The starting design is a nanobody that finds no well-defined position on its target, a fungal N-terminal domain-containing protein from Aspergillaceae.

Target: MESEVTNEPQIDYNEVLVHISTNLTNALNTYGSSSAQYQTVLEILKDCLRQIDRARNQVAQNLDPDTLSVALGFLEIGK

Starting nanobody: QVQLVESGGGLVQAGGSLRLSCAASGFTFSSHMIAWFRRAPGKEREFVAAINSILRSTFYTDSVKGRFTISRDHAKNTVSLQMNSLRPEDTAVYYCAANDGYNFNVDMPKYWGQGTRVTVSA

Co-folded model of the target and the binder:
């Protein structure tokens, strides 16, 4: 039985989280937290955070805590 | 000038399969979120599936989960929708849609294709 081990290009999660946060800020300010525009991007944030959690040790060492803190804040809006 | 061109629609019996393709021209794949919508006769357009090429993640409406697969071919600059186990209620015109760059919003895409017709007979 052959198994495949590949070196996938690594995602720059800091860059992606900055862009997601920018999209969320813009949607919040323009349409509000209940809007489909905001909620769609919020689901993308949740997916990004799940990927970070799965990639754990290496990503956690390189993740900017201020960027992460801003992104996590969006999960509490509208609860 | 951005153009999205869908292909692969047609007539198929229920239970069958079709593969749709979306090609972009005049605008590179700088859009990182590409989606498929559909409009059934007498209905509003509805979201079907989307792919985020940065996160390499996919999103589906509940009624197509497990039957449809969205994928991206970076070499050919195309996005495909593999539709399996088709049902008569999947009958619709299918549209490819996108936004600029890092605009991840799939509810009000800026760019739309002309559509490709899918008919699923009972």
């Amino acid at each position: 039985m052959e198994s495949e081990v590949t070196n996938e290009p690594q995602i720059d999660y800091n860059e992606v989280l900055v862009h997601i946060s920018t999209n969320l800020t813009n949607a919040l300010n323009t349409y509000g937290s209940s809007s489909a525009q905001y909620q769609t991007v919020l689901e993308i944030l949740k997916d990004c955070l799940r990927q970070i959690d799965r990639a754990r040790n290496q990503v956690a060492q390189n993740l900017d805590p201020d960027t992460l803190s801003v992104a996590l804040g969006f999960l509490e809006i509208g609860k | 000038q951005v153009q999205l061109v869908e292909s692969g629609g047609g007539l198929v019996q229920a239970g069958g399969s079709l593969r749709l393709s979306c090609a972009a021209s005049g605008f590179t794949f700088s859009s990182h979120m590409i989606a498929w919508f559909r409009r059934a006769p007498g209905k509003e357009r509805e979201f079907v599936a989307a792919i985020n090429s940065i996160l390499r993640s996919t999103f589906y409406t509940d009624s197509v989960k497990g039957r449809f697969t969205i994928s991206r071919d970076h070499a050919k600059n195309t996005v495909s929708l593999q539709m399996n186990s088709l049902r008569p209620e999947d009958t619709a015109v299918y549209y490819c849609a996108a936004n600029d760059g890092y605009n991840f919003n799939v509810d009000m895409p800026k760019y739309w294709g002309q559509g490709t017709r899918v008919t699923v007979s009972a």

All structures and outcomes here come from computational prediction and assessment of the interface, not from measurement. Residues are numbered sequentially along each chain, not by an antibody scheme, and belong to the nanobody unless marked as the target's.

## Step 1: CDR2 and CDR3

I54→L, R56→T and N103→L replace residues with no assignable contacts. The variant ranks worse and is dropped. It too lacks a settled pose, so contacts cannot explain the result.

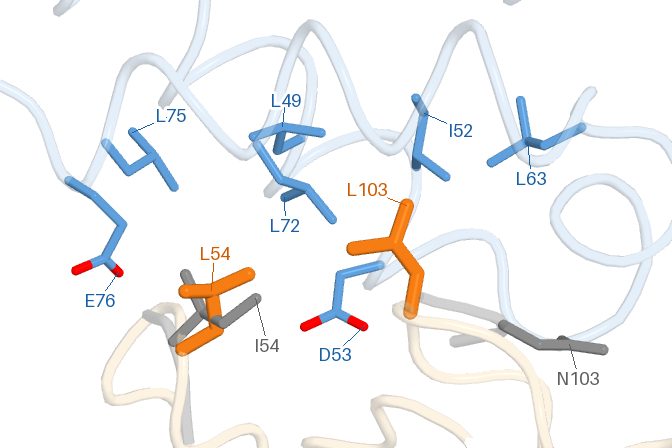
N103→L and I54→L near target L49, I52 and L72, with the old binder overlaid on the new pose (old side chains gray, new orange, target blue). Each close-up shows one of several predicted models, with close polar atoms joined by dashes; some don't hold up in repeat predictions, and the text doesn't count them.

## Step 2: All three loops

S31→N, T58→A, G101→Q and F104→Y are made in the starting design. The modelled interface improves, giving a new best design so far. A defined pose appears: Y104 lies against target H19, I20, N23, V41 and I44, and its backbone hydrogen-bonds to target N23. N31 grazes the target, while A58 and Q101 make no lasting contact. Y104 is the likeliest contributor, though it is not tested alone.

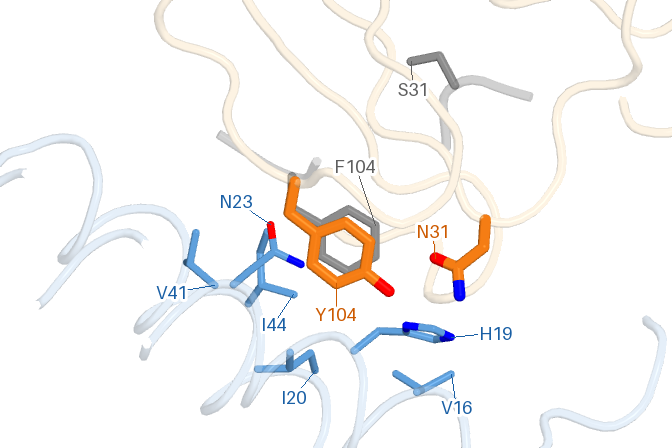
F104→Y and S31→N beside target V16, H19, I20, N23 and I44.

## Step 3: CDR1 and CDR3

N31→S, M33→G, N99→T and V106→F come next. M33 rests on target I44, V106 on target T40, and N31 brushes target V16 and H19. The set is predicted to be deleterious and is discarded. The pose becomes uncertain, perhaps because glycine loosens CDR1.

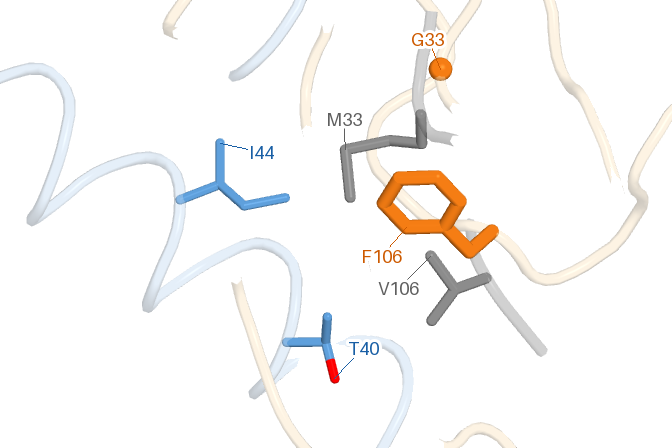
V106→F and M33→G with target T40 and I44.

## Step 4: Positions 57 and 102

S57→Y replaces a hydrogen-bond partner of target D47, and Y102→L a ring lying on target H19. The variant ranks far worse and has no reliable pose. Crowding at 57 or loss of the ring at 102 could be responsible.

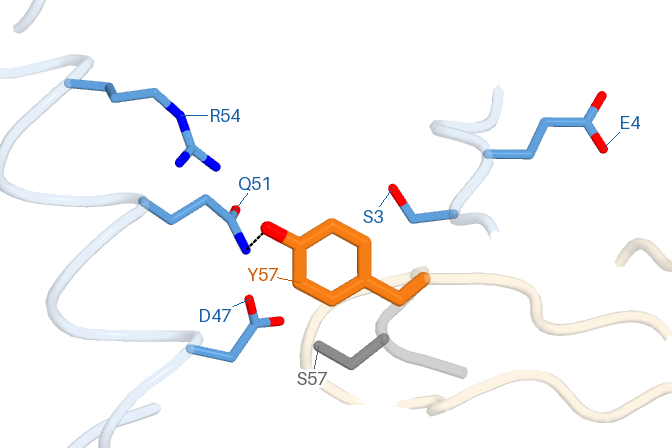
S57→Y with target D47, Q51 and R54.

## Step 5: Positions 34, 52 and 106

The changes are I34→M, N52→S and V106→F. I34 has no stable contact, N52 skims target I44, and V106 meets target T40. The effect is predicted to be neutral, and the set is not kept. F106 covers target T40, V41 and I44, and S57 gains a hydrogen bond to target Q51, but Y102 loses its backbone bond to target N23. Gains and losses may cancel.

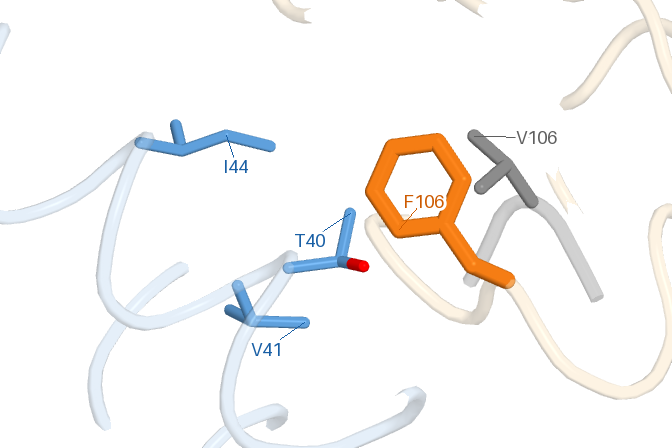
V106→F with target T40, V41 and I44.

## Step 6: Neighbours in CDR2

L55→N alters a leucine nestled against target V16, C48 and Q51, while R56→M replaces the salt-bridge partner of target E8. The modelled interface deteriorates sharply, leaving no clear pose. Polar asparagine probably suits the leucine's site poorly, and the lost charge may also matter.

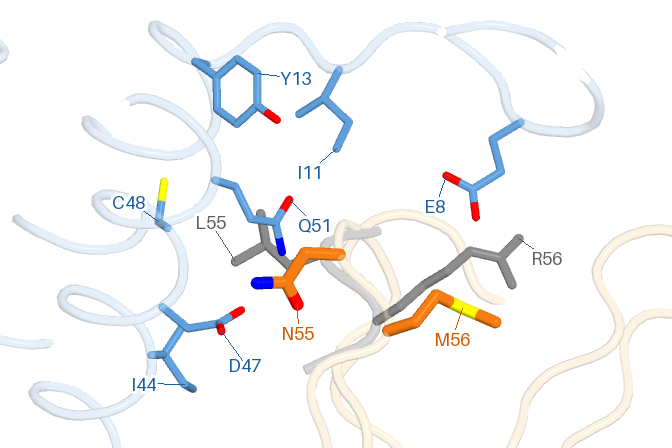
L55→N and R56→M, overlaid on the earlier pose, near target E8, C48 and Q51.

## Step 7: Along CDR3

N103→F, Y104→F and K110→D are combined. N103 grazes target N23, Y104 sits among target I20, V41 and I44, and K110 has no persistent partner. This design is far inferior by the score, and its placement is uncertain. The tyrosine hydroxyl may matter, though Y104's bond to target N23 uses its backbone, and the charge reversal at 110 is another suspect.

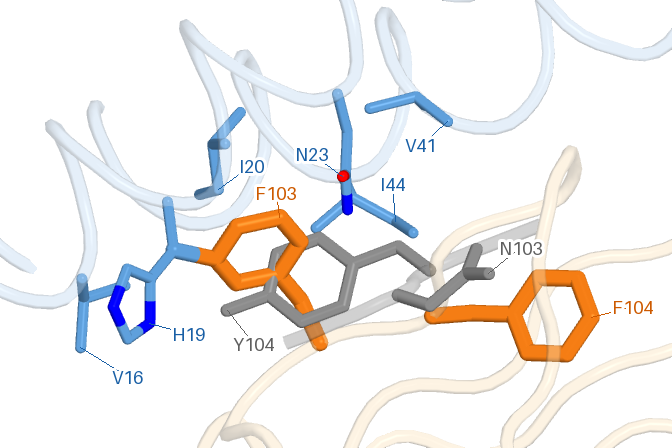
Y104→F and N103→F with target H19, I20, N23 and I44.

## Step 8: Positions 33 and 106

M33→N and V106→F change the residues resting on target I44 and T40, respectively. The pair ranks better and is carried forward. Neither new side chain holds a steady contact. Instead, I54 reaches target V16, F59 meets target D47, and S57 bonds to target Q51, while Y102 and D107 lose their bonds to target N23 and Q37. The benefit may come from a closer seating of CDR2.

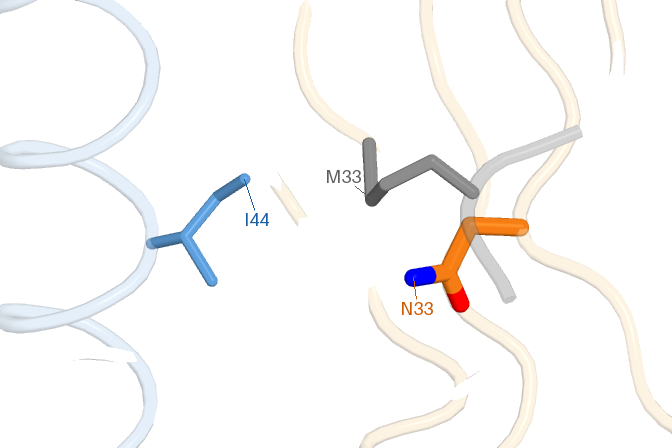
M33→N with target I44.

## Step 9: Away from the interface

I34→M, N99→T and P109→A involve residues that do not steadily touch the target. Together they are predicted to be beneficial and join the best design so far. The replacements also lack contacts, yet the backbones of Y102 and N105 now bond to target N23, and F106 settles on target T40, while D107 lets go of target Y31. An indirect reshaping of CDR3 is plausible.

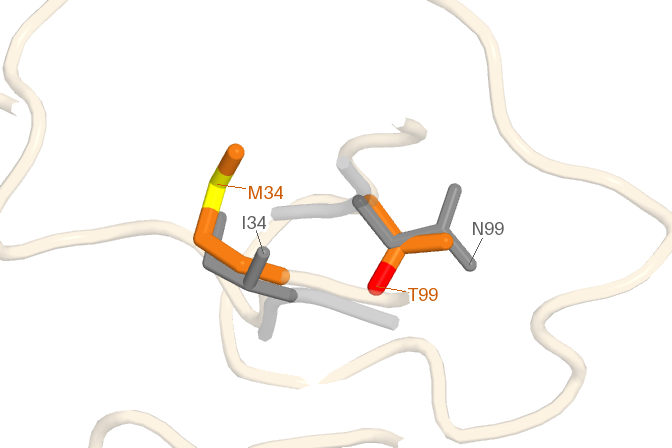
I34→M and N99→T, with no target residue close enough to draw.

## Step 10: Positions 54 and 105

I54→V shortens a side chain lying on target I11 and V16, and N105→P replaces a residue hydrogen-bonded to target N23. The variant ranks worse. V54 only just reaches its partners, and P105, which has no backbone NH, leans on target Q37 and V41. That packing apparently fails to repay the losses.

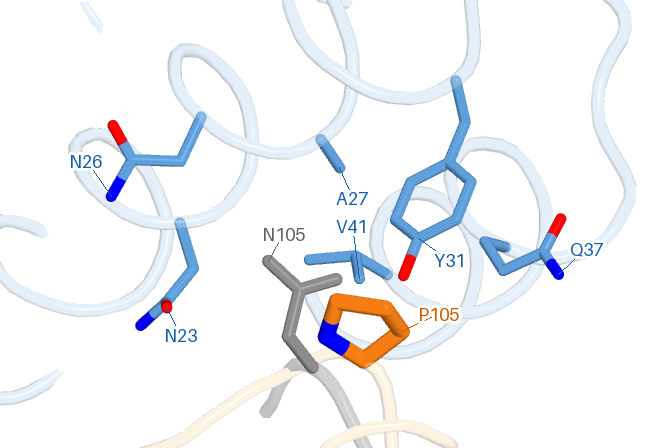
N105→P with target N23, Q37 and V41.

## Step 11: Hydrophobic replacements

I54→V returns with N103→F, N105→F and M108→L. I54 and N105 start with the same contacts as before, while N103 and M108 brush target N23 and Y31. The ranking is essentially unchanged, and the set is not adopted. F105 spreads over target N23, N26, A27 and V41, suggesting that broad packing can offset the lost hydrogen bonds.

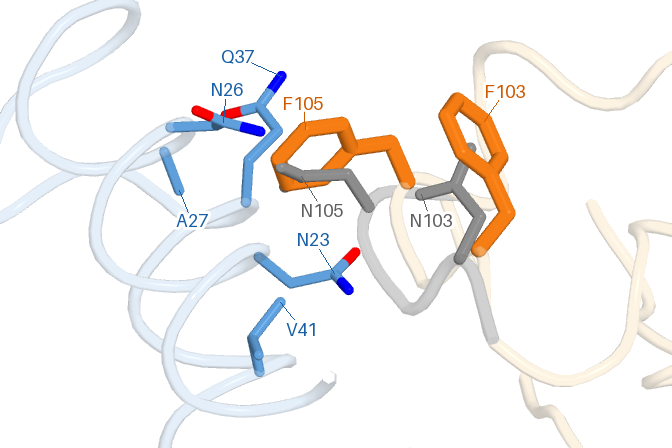
N105→F and N103→F with target N23, N26, A27 and V41.

## Step 12: Branching in CDR2

L55→I and S57→T introduce branching next to the backbone. L55 lies against target V16, C48 and Q51, and S57 bonds to target D47 and Q51. The modelled interface deteriorates. I55 keeps its backbone bond to target Q51 but loses the packing, and T57 bonds only to target D47. Shape seems to matter even when chemistry is conserved.

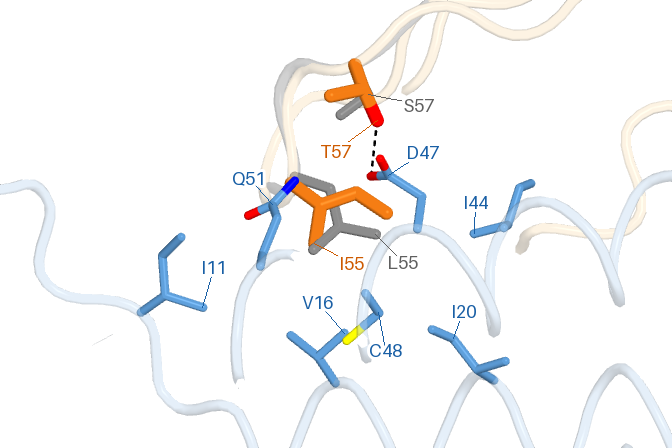
L55→I and S57→T with target V16, D47, C48 and Q51.

## Step 13: Three rings and a serine

S57→Q, F59→W, Y102→S and Y104→M are made together. S57 bonds to target D47 and Q51, F59 covers target E43, I44 and D47, Y102 engages target E15 and H19, and Y104 meets target I20, N23 and I44. The set is predicted to be strongly deleterious. No dependable pose remains, probably because so many contacts are disturbed at once.

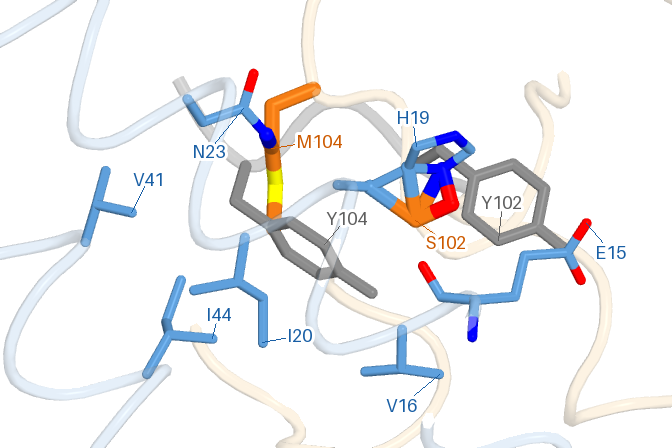
Y104→M and Y102→S with target E15, H19, I20 and N23.

## Step 14: Three asparagines

N33→G, N52→S and N105→R follow. N33 has no regular partner, N52 skims target I44, and N105 bonds to target N23. The result ranks far worse. R105 finds no stable contact, and Y102 also loses its bond to target N23, hinting that CDR3 has shifted.

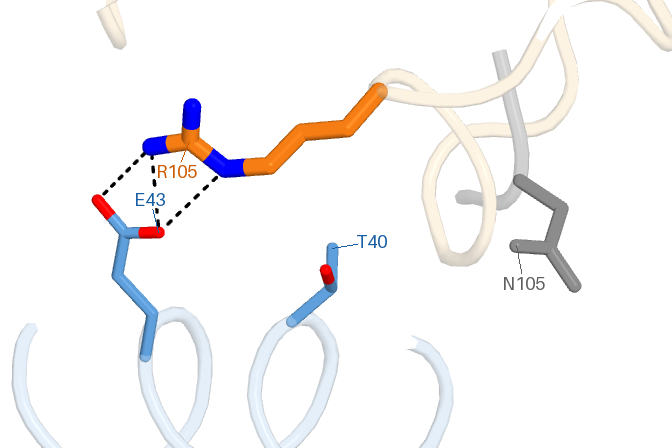
N105→R near target T40 and E43, with the old binder overlaid on the new pose.

## Step 15: The middle of CDR3

The changes are Y102→I, N103→H, Y104→M and D107→G. The tyrosines lie along the target helix from E15 to N23, whereas N103 and D107 touch only lightly. The design is much inferior by the score and cannot be placed reliably. As in step 13, losing both rings is a likely cause.

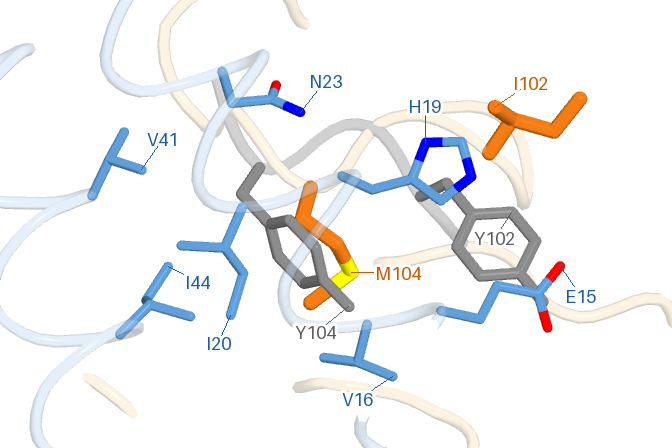
Y104→M and Y102→I, overlaid on the earlier pose, near target E15, H19, I20 and N23.

## Step 16: Positions 99, 103 and 106

T99→S, N103→R and F106→P are tried. Of the old residues, only F106 makes substantial contact, with target T40 and I44. The modelled interface deteriorates greatly, and the pose is undefined. Proline may both remove useful packing and distort the loop.

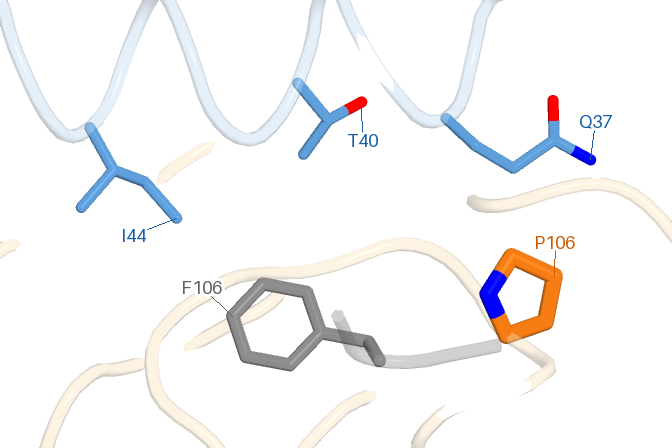
F106→P, overlaid on the earlier pose, near target Q37, T40 and I44.

## Step 17: The end of CDR2

R56→N, S57→I and F59→M alter a glancing contact with target P9, the bonds to target D47 and Q51, and the ring over target E43, I44 and D47. The variant ranks far worse. I57 touches target D47 but has no hydroxyl to bond with, and M59 lies on target T40 and I44 as F47 leaves target T40. The missing hydrogen bonds probably contribute.

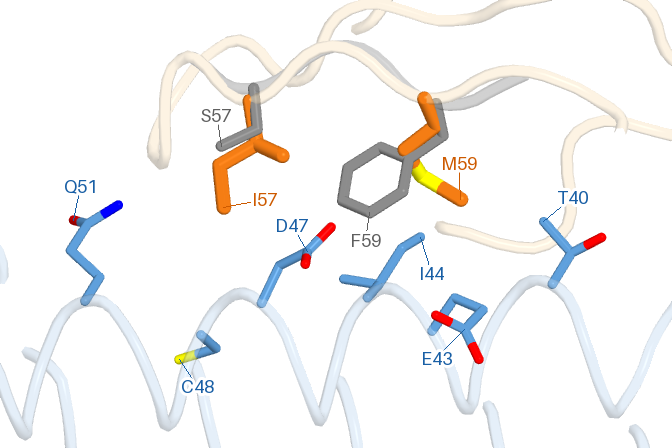
F59→M and S57→I with target T40, I44, D47 and Q51.

## Step 18: Around Y104

N103→S, N105→S, F106→V and D107→Q are combined. N105 bonds to target N23, F106 rests on target T40 and I44, and the other two are peripheral. The predicted effect is strongly deleterious. Q107 lies against target Q37, but S105 loses the bonds, V106 disengages, and F47 and I54 lose their packing, suggesting that the whole nanobody shifts.

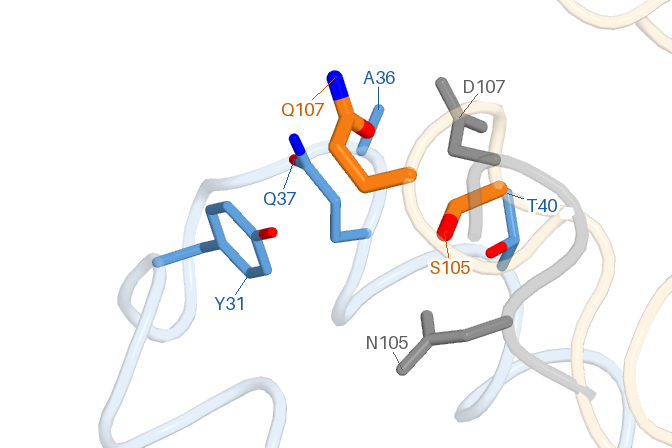
N105→S and D107→Q near target Y31, Q37 and T40, with the old binder overlaid on the new pose.

## What the predictions favor

The best design overall comes from step 9. It carries S31→N, M33→N, I34→M, T58→A, N99→T, G101→Q, F104→Y, V106→F and P109→A. It ranks far better than the start, although its predicted interface is only moderately confident.

Final nanobody: QVQLVESGGGLVQAGGSLRLSCAASGFTFSNHNMAWFRRAPGKEREFVAAINSILRSAFYTDSVKGRFTISRDHAKNTVSLQMNSLRPEDTAVYYCAATDQYNYNFDMAKYWGQGTRVTVSA

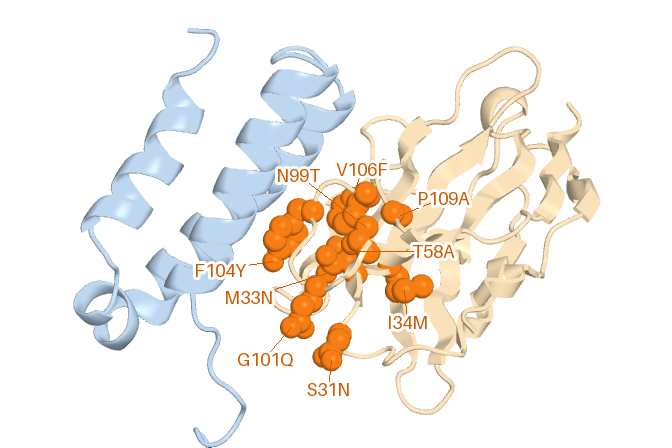
The final complex, with the target pale blue, the nanobody pale orange and side chains that differ from the start as orange spheres.

On this largely helical site, the predictions favor aromatic residues in CDR3: Y102 on target E15 and H19, Y104 on target I20 and I44, and F106 on target T40 and I44. The backbones of 102, 104 and 105 bond to target N23. Asparagine suits 105, and phenylalanine appears tolerable there.

In CDR2, they favor isoleucine at 54 against target I11 and V16, leucine at 55 against target V16, C48 and Q51, a small serine at 57 bonding to target D47 and Q51, and phenylalanine at 59 over target E43, I44 and D47. Framework F47 adds packing on target T40, and residues outside the interface seem to help position the loops.

Because changes came in groups, individual blame is uncertain. The predictions nonetheless argue against replacing either CDR3 tyrosine, enlarging residue 57, placing a polar or beta-branched residue at 55, and using glycine at 33 or proline at 105 or 106.